Designing a nanobody against an ApaG domain

The target, an ApaG domain from Opitutae: MDEQGARSKPSPEGLFVTLDDLKYSYNPIHAPADKPHLFAYHLTIHNHAETSVTILARKWILEYEDGKMDVFEGDKVIGRTPELTPGQSFSYTSFHLVPGNAHARGAFHGVDAEGALFSVVIPEFKMTIPGDAACN

The starting nanobody: QVKLEESGGGLVQAGGSLRLSCAASGSTYLIEHMGWFRQAPGKEREFVADILPFFDDKYYADSVKGRFTIYRDNYKNTVYLQMNSLKPEDTAVYYCNATRSEGSKDYWGQGTQVTVSS

Co-folded model of the target and the binder:
Amino acid sequence: MDEQGARSKPSPEGLFVTLDDLKYSYNPIHAPADKPHLFAYHLTIHNHAETSVTILARKWILEYEDGKMDVFEGDKVIGRTPELTPGQSFSYTSFHLVPGNAHARGAFHGVDAEGALFSVVIPEFKMTIPGDAACN
Amino acid sequence: QVKLEESGGGLVQAGGSLRLSCAASGSTYLIEHMGWFRQAPGKEREFVADILPFFDDKYYADSVKGRFTIYRDNYKNTVYLQMNSLKPEDTAVYYCNATRSEGSKDYWGQGTQVTVSS
Repeated sequence: MDEQGARSKPSPEGLFVTLDDLKYSYNPIHAPADKPHLFAYHLTIHNHAETSVTILARKWILEYEDGKMDVFEGDKVIGRTPELTPGQSFSYTSFHLVPGNAHARGAFHGVDAEGALFSVVIPEFKMTIPGDAACN
Repeated sequence: QVKLEESGGGLVQAGGSLRLSCAASGSTYLIEHMGWFRQAPGKEREFVADILPFFDDKYYADSVKGRFTIYRDNYKNTVYLQMNSLKPEDTAVYYCNATRSEGSKDYWGQGTQVTVSS
């Protein structure tokens, strides 16, 4: 996103993200052997600001118990760049595949109505494998 | 890597129906959603429909709601777009698209032509 080192502005006041749901699934048959744990998340981006914004990208950092991290950056959100006028929201479901317990952090990046870049933080959440699933 | 192959395009009269197919192969567990975009001559590529495979959540552009249906086949990693009540304005190259939960780059098929004659 900011490959040239350009600094993003704080998001417009009133623009925020909620984690609406987080669910676990164990699926070693249809997932990579080293990442059999699936955490499905539902997020909503809320625009309670007085100006329109366009969401252009997302970034995730997954930090594991051993201190290692996976960093994911992607343009668009589920293939889209939603424009949110005041009072609008955008919701979606996606997932992470992980090898073990993880702490998820992230942000959406966008532009405001004047073309200025910003980022808005995703609420940090834990992805904790249920005790029975961890024995598998 | 994911490879996408579309099929099912063709020529059809207005009011008719077509079913597009998109088969995914390779590392398909990386796919967040699969779907369809279309591009008419002289226009920008526009979203048509998509599905999130793990959750069977479906999304449609307003212009196709009620006429198009997206659905998937778990065994073949294939997504279908059933297009009913076709209009000349639906004429376009239809592209299969897949996004990744952990990457910045989408995968695209080569496109299949749909032509709706009046």

The site spans target strands bearing L38, R58, W60, F72, T93, S94 and F95, and loops bearing P32, K35, K76, I78 and R80. Numbering is sequential along each chain, with no antibody scheme. All structures and outcomes here are computed, and none is confirmed by experiment. Each candidate changes the incumbent, the best nanobody so far, and is compared with it.

1. Q: What does I31S do in CDR1? A: It is expected to reduce affinity, so the starting design stays. I31 only grazes the target's F95, yet with serine the model cannot place the binder reliably. So light a contact hardly explains this; isoleucine may help shape the loop.

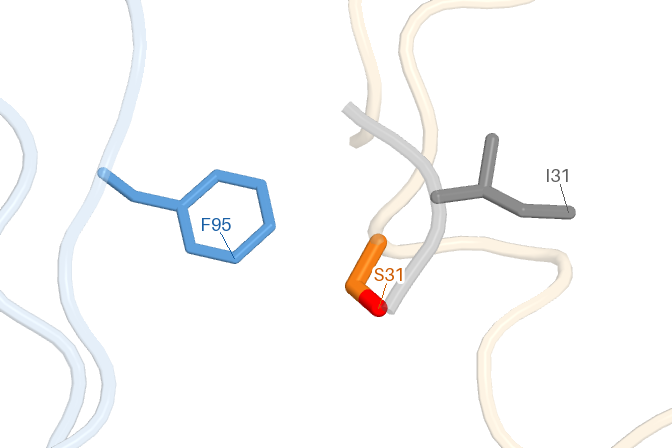
I31S laid onto the earlier pose near target F95, with the old side chain gray, the new one orange and target residues blue. Only one of the repeated predictions is pictured each time, with dashes for its possible hydrogen bonds; the description keeps to bonds found in a majority of the models.

2. Q: How about E32K in CDR1 with G103I in CDR3? A: Expected affinity falls, and both are dropped. E32 forms a salt bridge with the target's R58 and a hydrogen bond to its S94, while G103 skims its E73 and G74. The candidate has no dependable pose. Lysine could repel the arginine, though either change might be responsible.

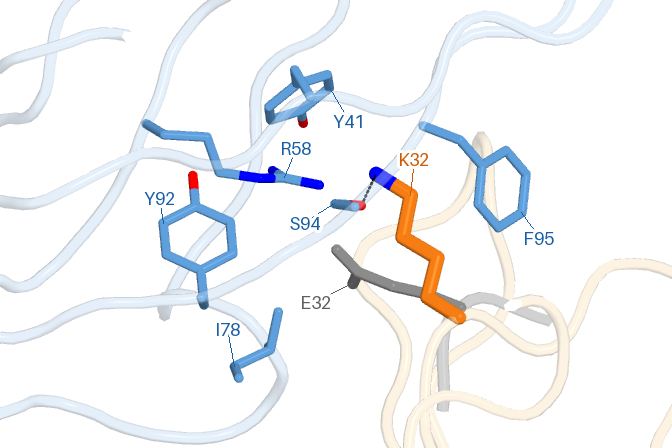
E32K among target R58, I78, S94 and F95.

3. Q: What comes of F54L in CDR2? A: This change is expected to enhance affinity and joins the incumbent. Phenylalanine lies against the target's L38 and F95, and leucine keeps only F95. Since contact shrinks, the gain may come from a smaller hydrophobic side chain fitting more easily.

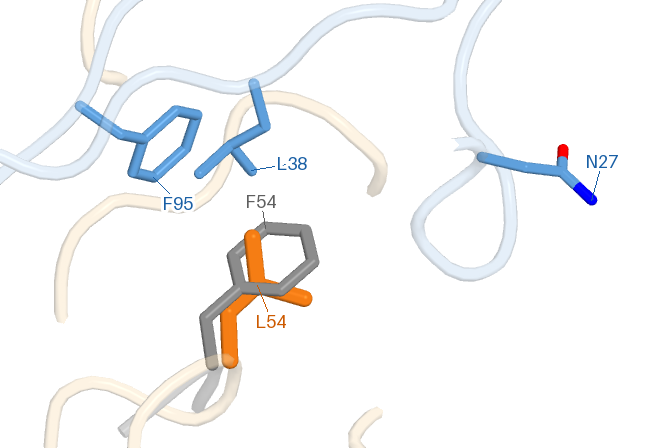
F54L beside target N27, L38 and F95.

4. Q: And F55I next door? A: The expectation is reduced affinity, so F55 stays. Its ring covers the target's L38, A40, T93, S94 and F95, whereas isoleucine reaches just L38 and A40. The binder's E32 also loses its bridge to target R58, which may account for the cost in this setting.

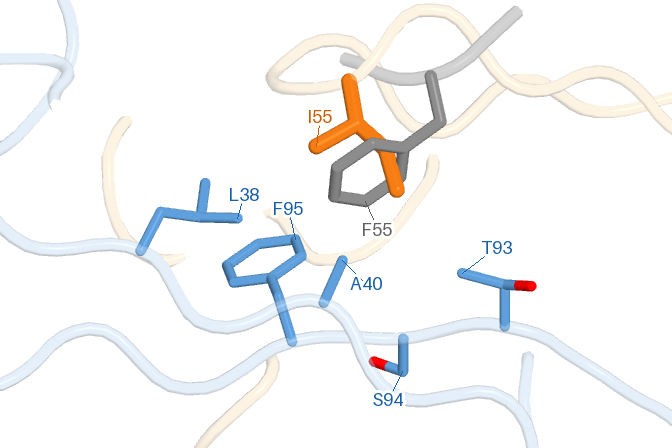
F55I with target L38, A40 and T93 to F95.

5. Q: What does G103V do in CDR3? A: Expected affinity is about unchanged, and the incumbent stands. Glycine brushes the target's E73 and G74, and valine finds no lasting contact. Its extra bulk apparently has nothing to rest on.

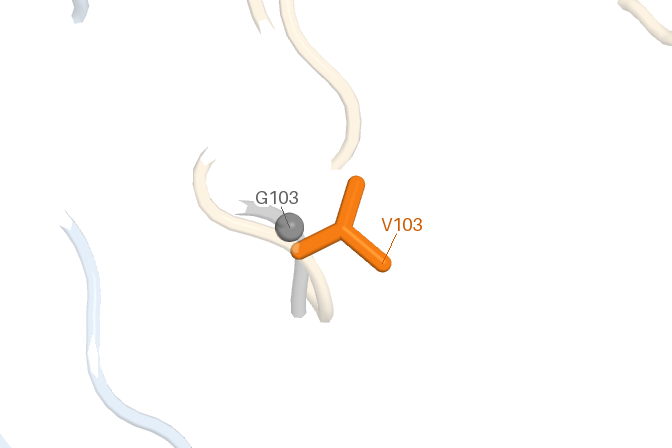
G103V, with no target residue close enough to draw.

6. Q: What about G103S together with S104F? A: The pair is expected to enhance affinity, and both carry forward. Position 103 still only skims the target. At 104, serine's faint contacts give way to a ring nestled against the target's R58, W60, F72, E73 and G74. Aromatic neighbors and an arginine suit phenylalanine, though the pair alone cannot settle the credit.

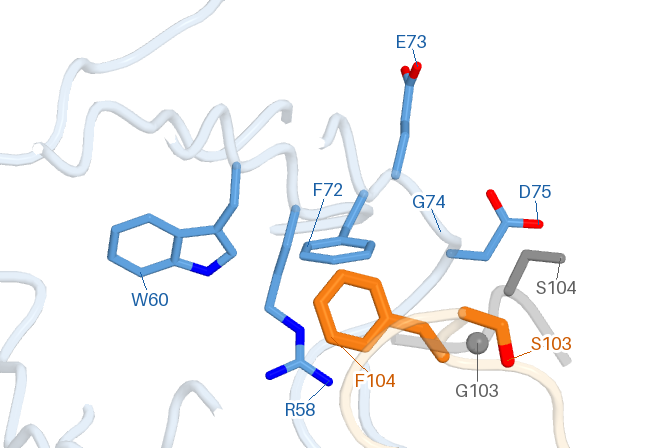
S104F and G103S near target R58, W60 and F72 to D75.

7. Q: What happens with F104G? A: It is expected to reduce affinity, so F104 remains. Glycine leaves the aromatic patch, only grazing the target's R58 and D75. The binder's E102 trades its bridge to target K35 for contacts with target H96, and its D50 gains a bridge to target R80. With S103 still present, the result suggests that the ring itself matters.

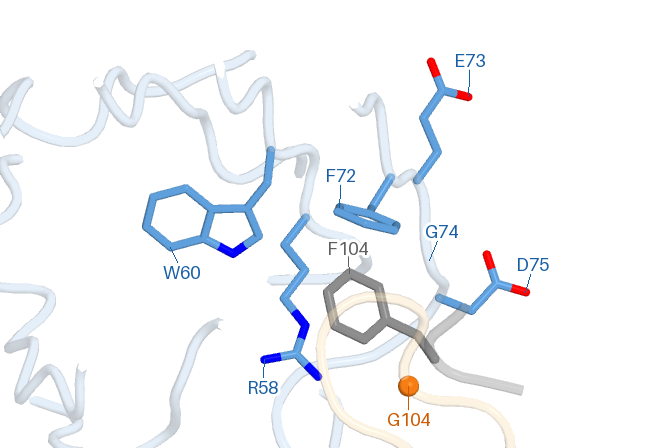
F104G facing target R58, W60 and F72.

8. Q: How does E32M fare in CDR1? A: Expected affinity drops sharply, and the change is rejected. Glutamate pairs with the target's R58, hydrogen-bonds to its S94 and rests on its I78. With methionine, no reliable pose emerges. Similar length apparently cannot replace the charged tip.

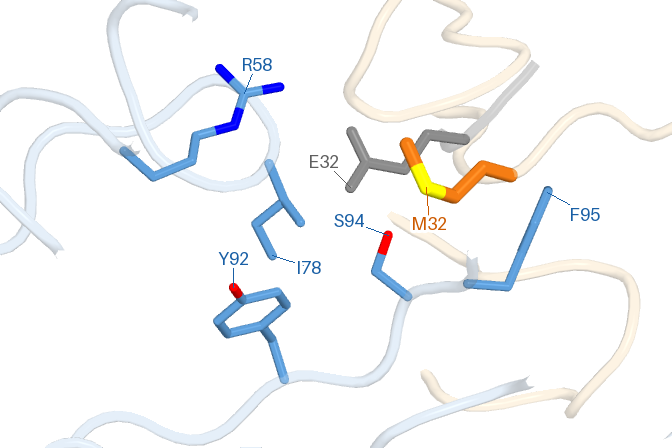
E32M among target R58, I78 and S94.

9. Q: And the smaller E32A? A: A large reduction in affinity is expected here too, so E32 stays. Alanine can make neither the bridge to target R58 nor the hydrogen bond to target S94, and the pose is again uncertain. Losing the acid, rather than adding an awkward side chain, looks like the shared problem.

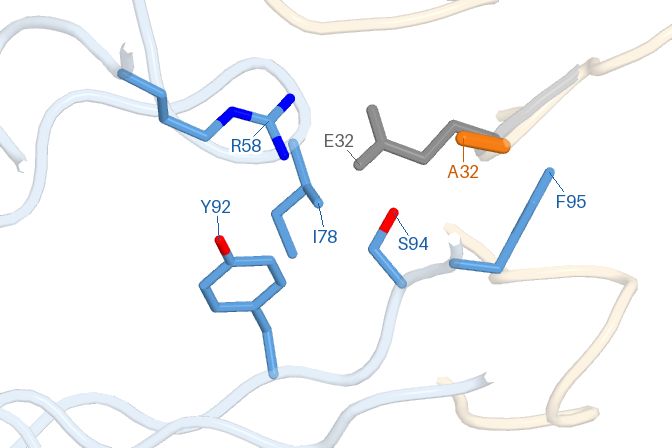
E32A laid onto the earlier pose near target R58, I78 and S94.

10. Q: What does S101D do in CDR3? A: It is expected to reduce affinity and is set aside. Both residues lie against the target's F95, so the contacts offer no explanation. Holding a negative charge beside a nonpolar ring may be costly.

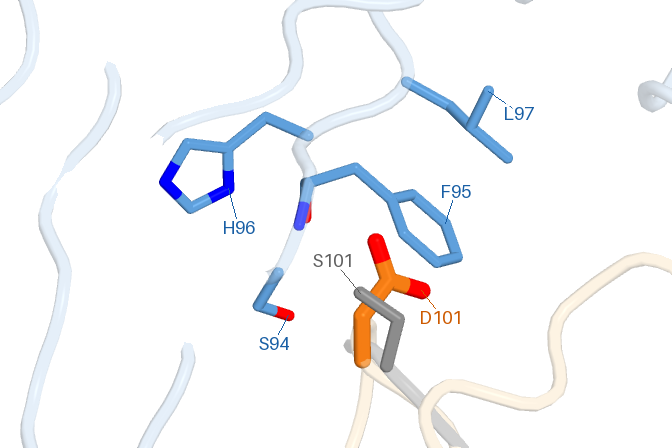
S101D alongside target S94 to L97.

11. Q: What follows from T99E with E102T in CDR3? A: Expected affinity declines, leaving the incumbent in place. T99 brushes the target's G79, and glutamate adds only faint contact with its R58 and D75. Threonine at 102 keeps target F72 but loses the bridge to target K35, while the binder's D106 loses its bridge to target K76. Those missing charge pairs plausibly contribute.

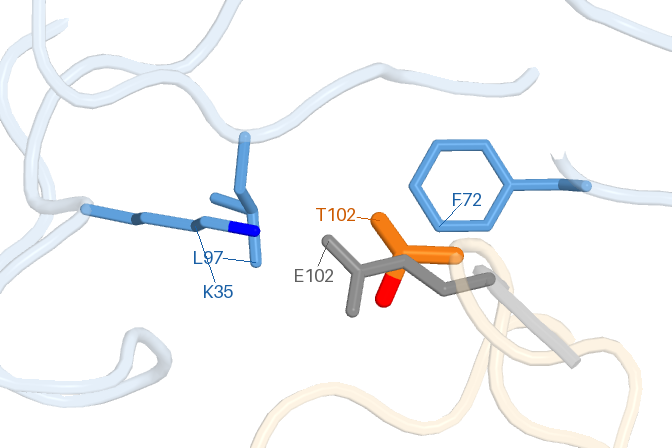
E102T near target K35, F72 and L97.

12. Q: What if E32M accompanies T99E? A: The combination is expected to reduce affinity greatly and is discarded. E99 takes over the bridge to the target's R58, while M32 leaves target S94 for F95. The pose shifts, breaking the binder's D57 hydrogen bond to target T93 and its E102 bridge to target K35. Reaching the arginine from CDR3 seems a poor substitute.

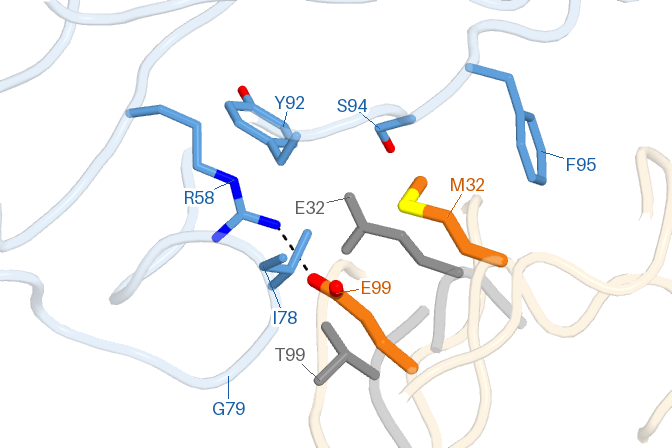
E32M and T99E around target R58, S94 and F95.

13. Q: How do Y29S in CDR1 and F55I in CDR2 fare together? A: They are expected to enhance affinity substantially, and both enter the incumbent. Y29 rests on the target's A31 and P32, whereas serine only skims its H30 and P32. I55 retains just target L38. Elsewhere, the binder's L52 gains target S94, its L54 gains target L97, and its Y59 replaces D57 in hydrogen bonding to target T93. Removing two rings may let the loops settle differently. Unlike in candidate 4, the E32 bridge survives, but CDR3 also differs now, so Y29S cannot take sole credit.

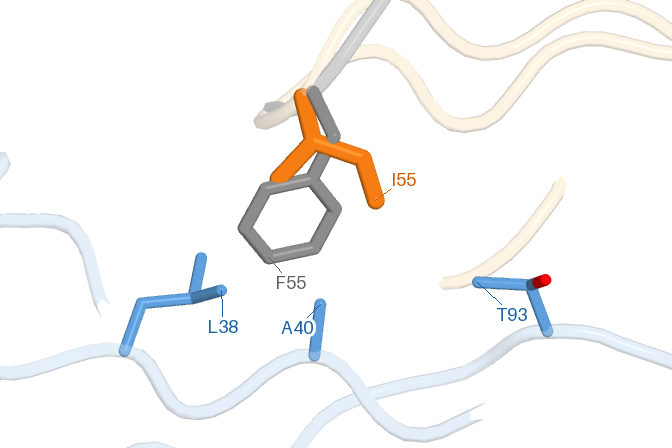
F55I near target L38, A40 and T93, with the old binder laid onto the new pose.

14. Q: What do E32M and T99E do in this background? A: Again a steep fall in affinity is expected, and neither is kept. E99 leaves the target's I78 to pair with its R58, and M32 holds only its F95. Hydrogen bonds from binder position 32 to target S94 and from binder H33 to the target's T93 backbone disappear. The relocated bridge apparently cannot replace this network.

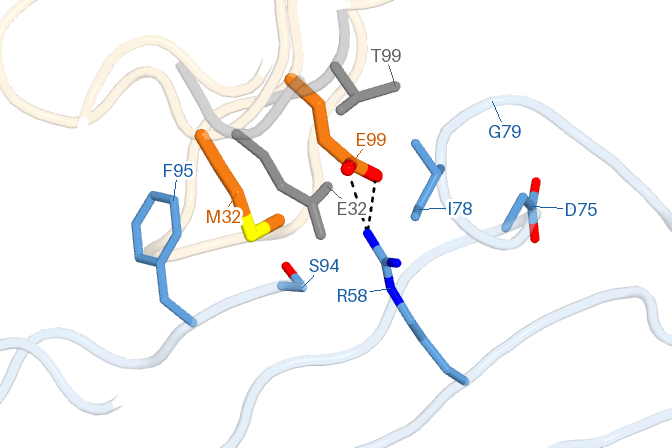
E32M and T99E with target R58, I78, S94 and F95.

15. Q: What about L30S in CDR1 with E102T? A: Expected affinity is much reduced, so the incumbent holds. L30 sits against the target's P32, a hydrophobic contact that serine gives up. T102 loses the bridge to target K35 and scarcely reaches target F72. Either loss, or both, could be responsible.

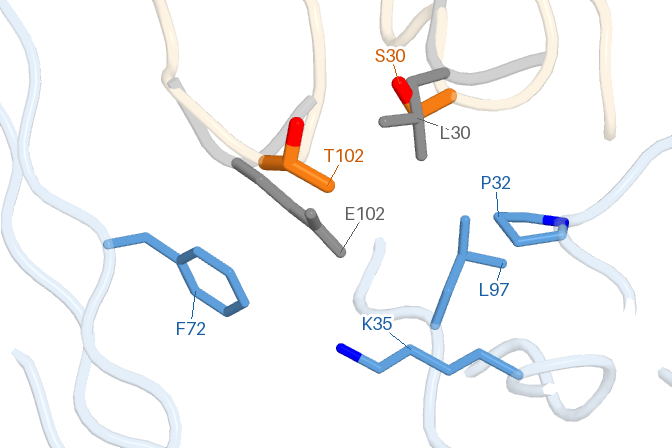
E102T and L30S near target P32, K35, F72 and L97.

16. Q: How does D57V in CDR2 do with T99E? A: This candidate is expected to reduce affinity and is not adopted. Valine rests on the target's T93, which aspartate only brushes, and E99 swaps target I78 for a bridge to R58. However, the binder's E32 stops packing on target S94, its H33 loses the bond to the T93 backbone, and its framework F37 leaves target R80. These losses may outweigh the new contacts.

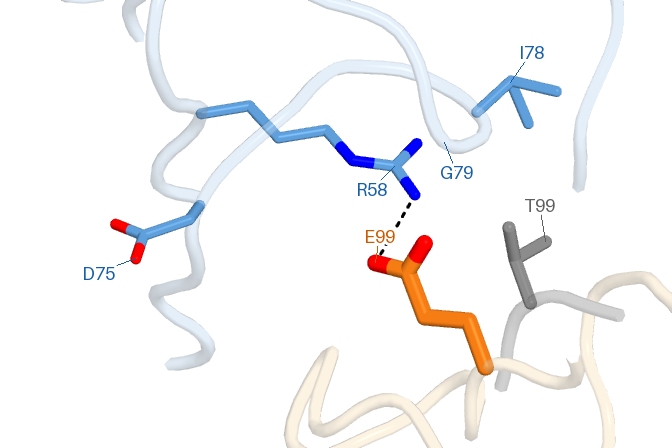
T99E among target R58, D75, I78 and G79.

The best design overall is candidate 13, carrying Y29S, F54L, F55I, G103S and S104F. Its interface is modelled with confidence, and its expected affinity is far above that of the starting nanobody.

Its sequence: QVKLEESGGGLVQAGGSLRLSCAASGSTSLIEHMGWFRQAPGKEREFVADILPLIDDKYYADSVKGRFTIYRDNYKNTVYLQMNSLKPEDTAVYYCNATRSESFKDYWGQGTQVTVSS

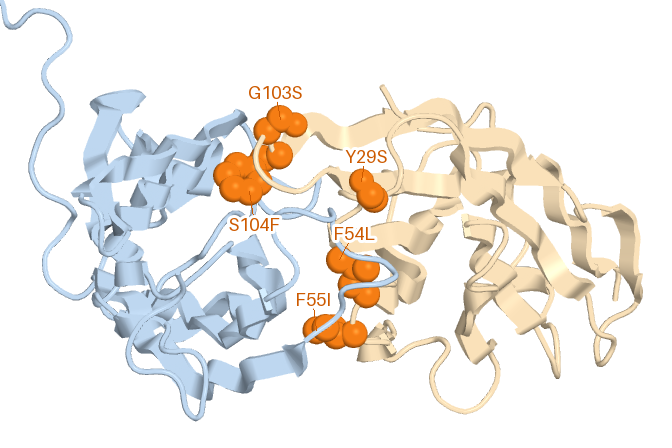
The final complex, with the target pale blue, the binder pale orange and the changed side chains as orange spheres.

What does this target want? The predictions favor glutamate at binder position 32, pairing with target R58 and hydrogen-bonding to target S94, and an aromatic ring at 104 against the target's R58, W60 and F72. They favor leucine at 54 beside target F95, and the smaller S29 and I55 as a pair. With less direct evidence, they support keeping the binder's L30 on target P32, H33 and Y59 bonded to target T93, and the acids E102 and D106 opposite target K35 and K76.

The predictions discourage replacing the binder's E32, stripping its F104, or introducing I31S or S101D. Every combination containing T99E also loses ground, even when it forms a salt bridge, so a new contact is best judged alongside those it displaces.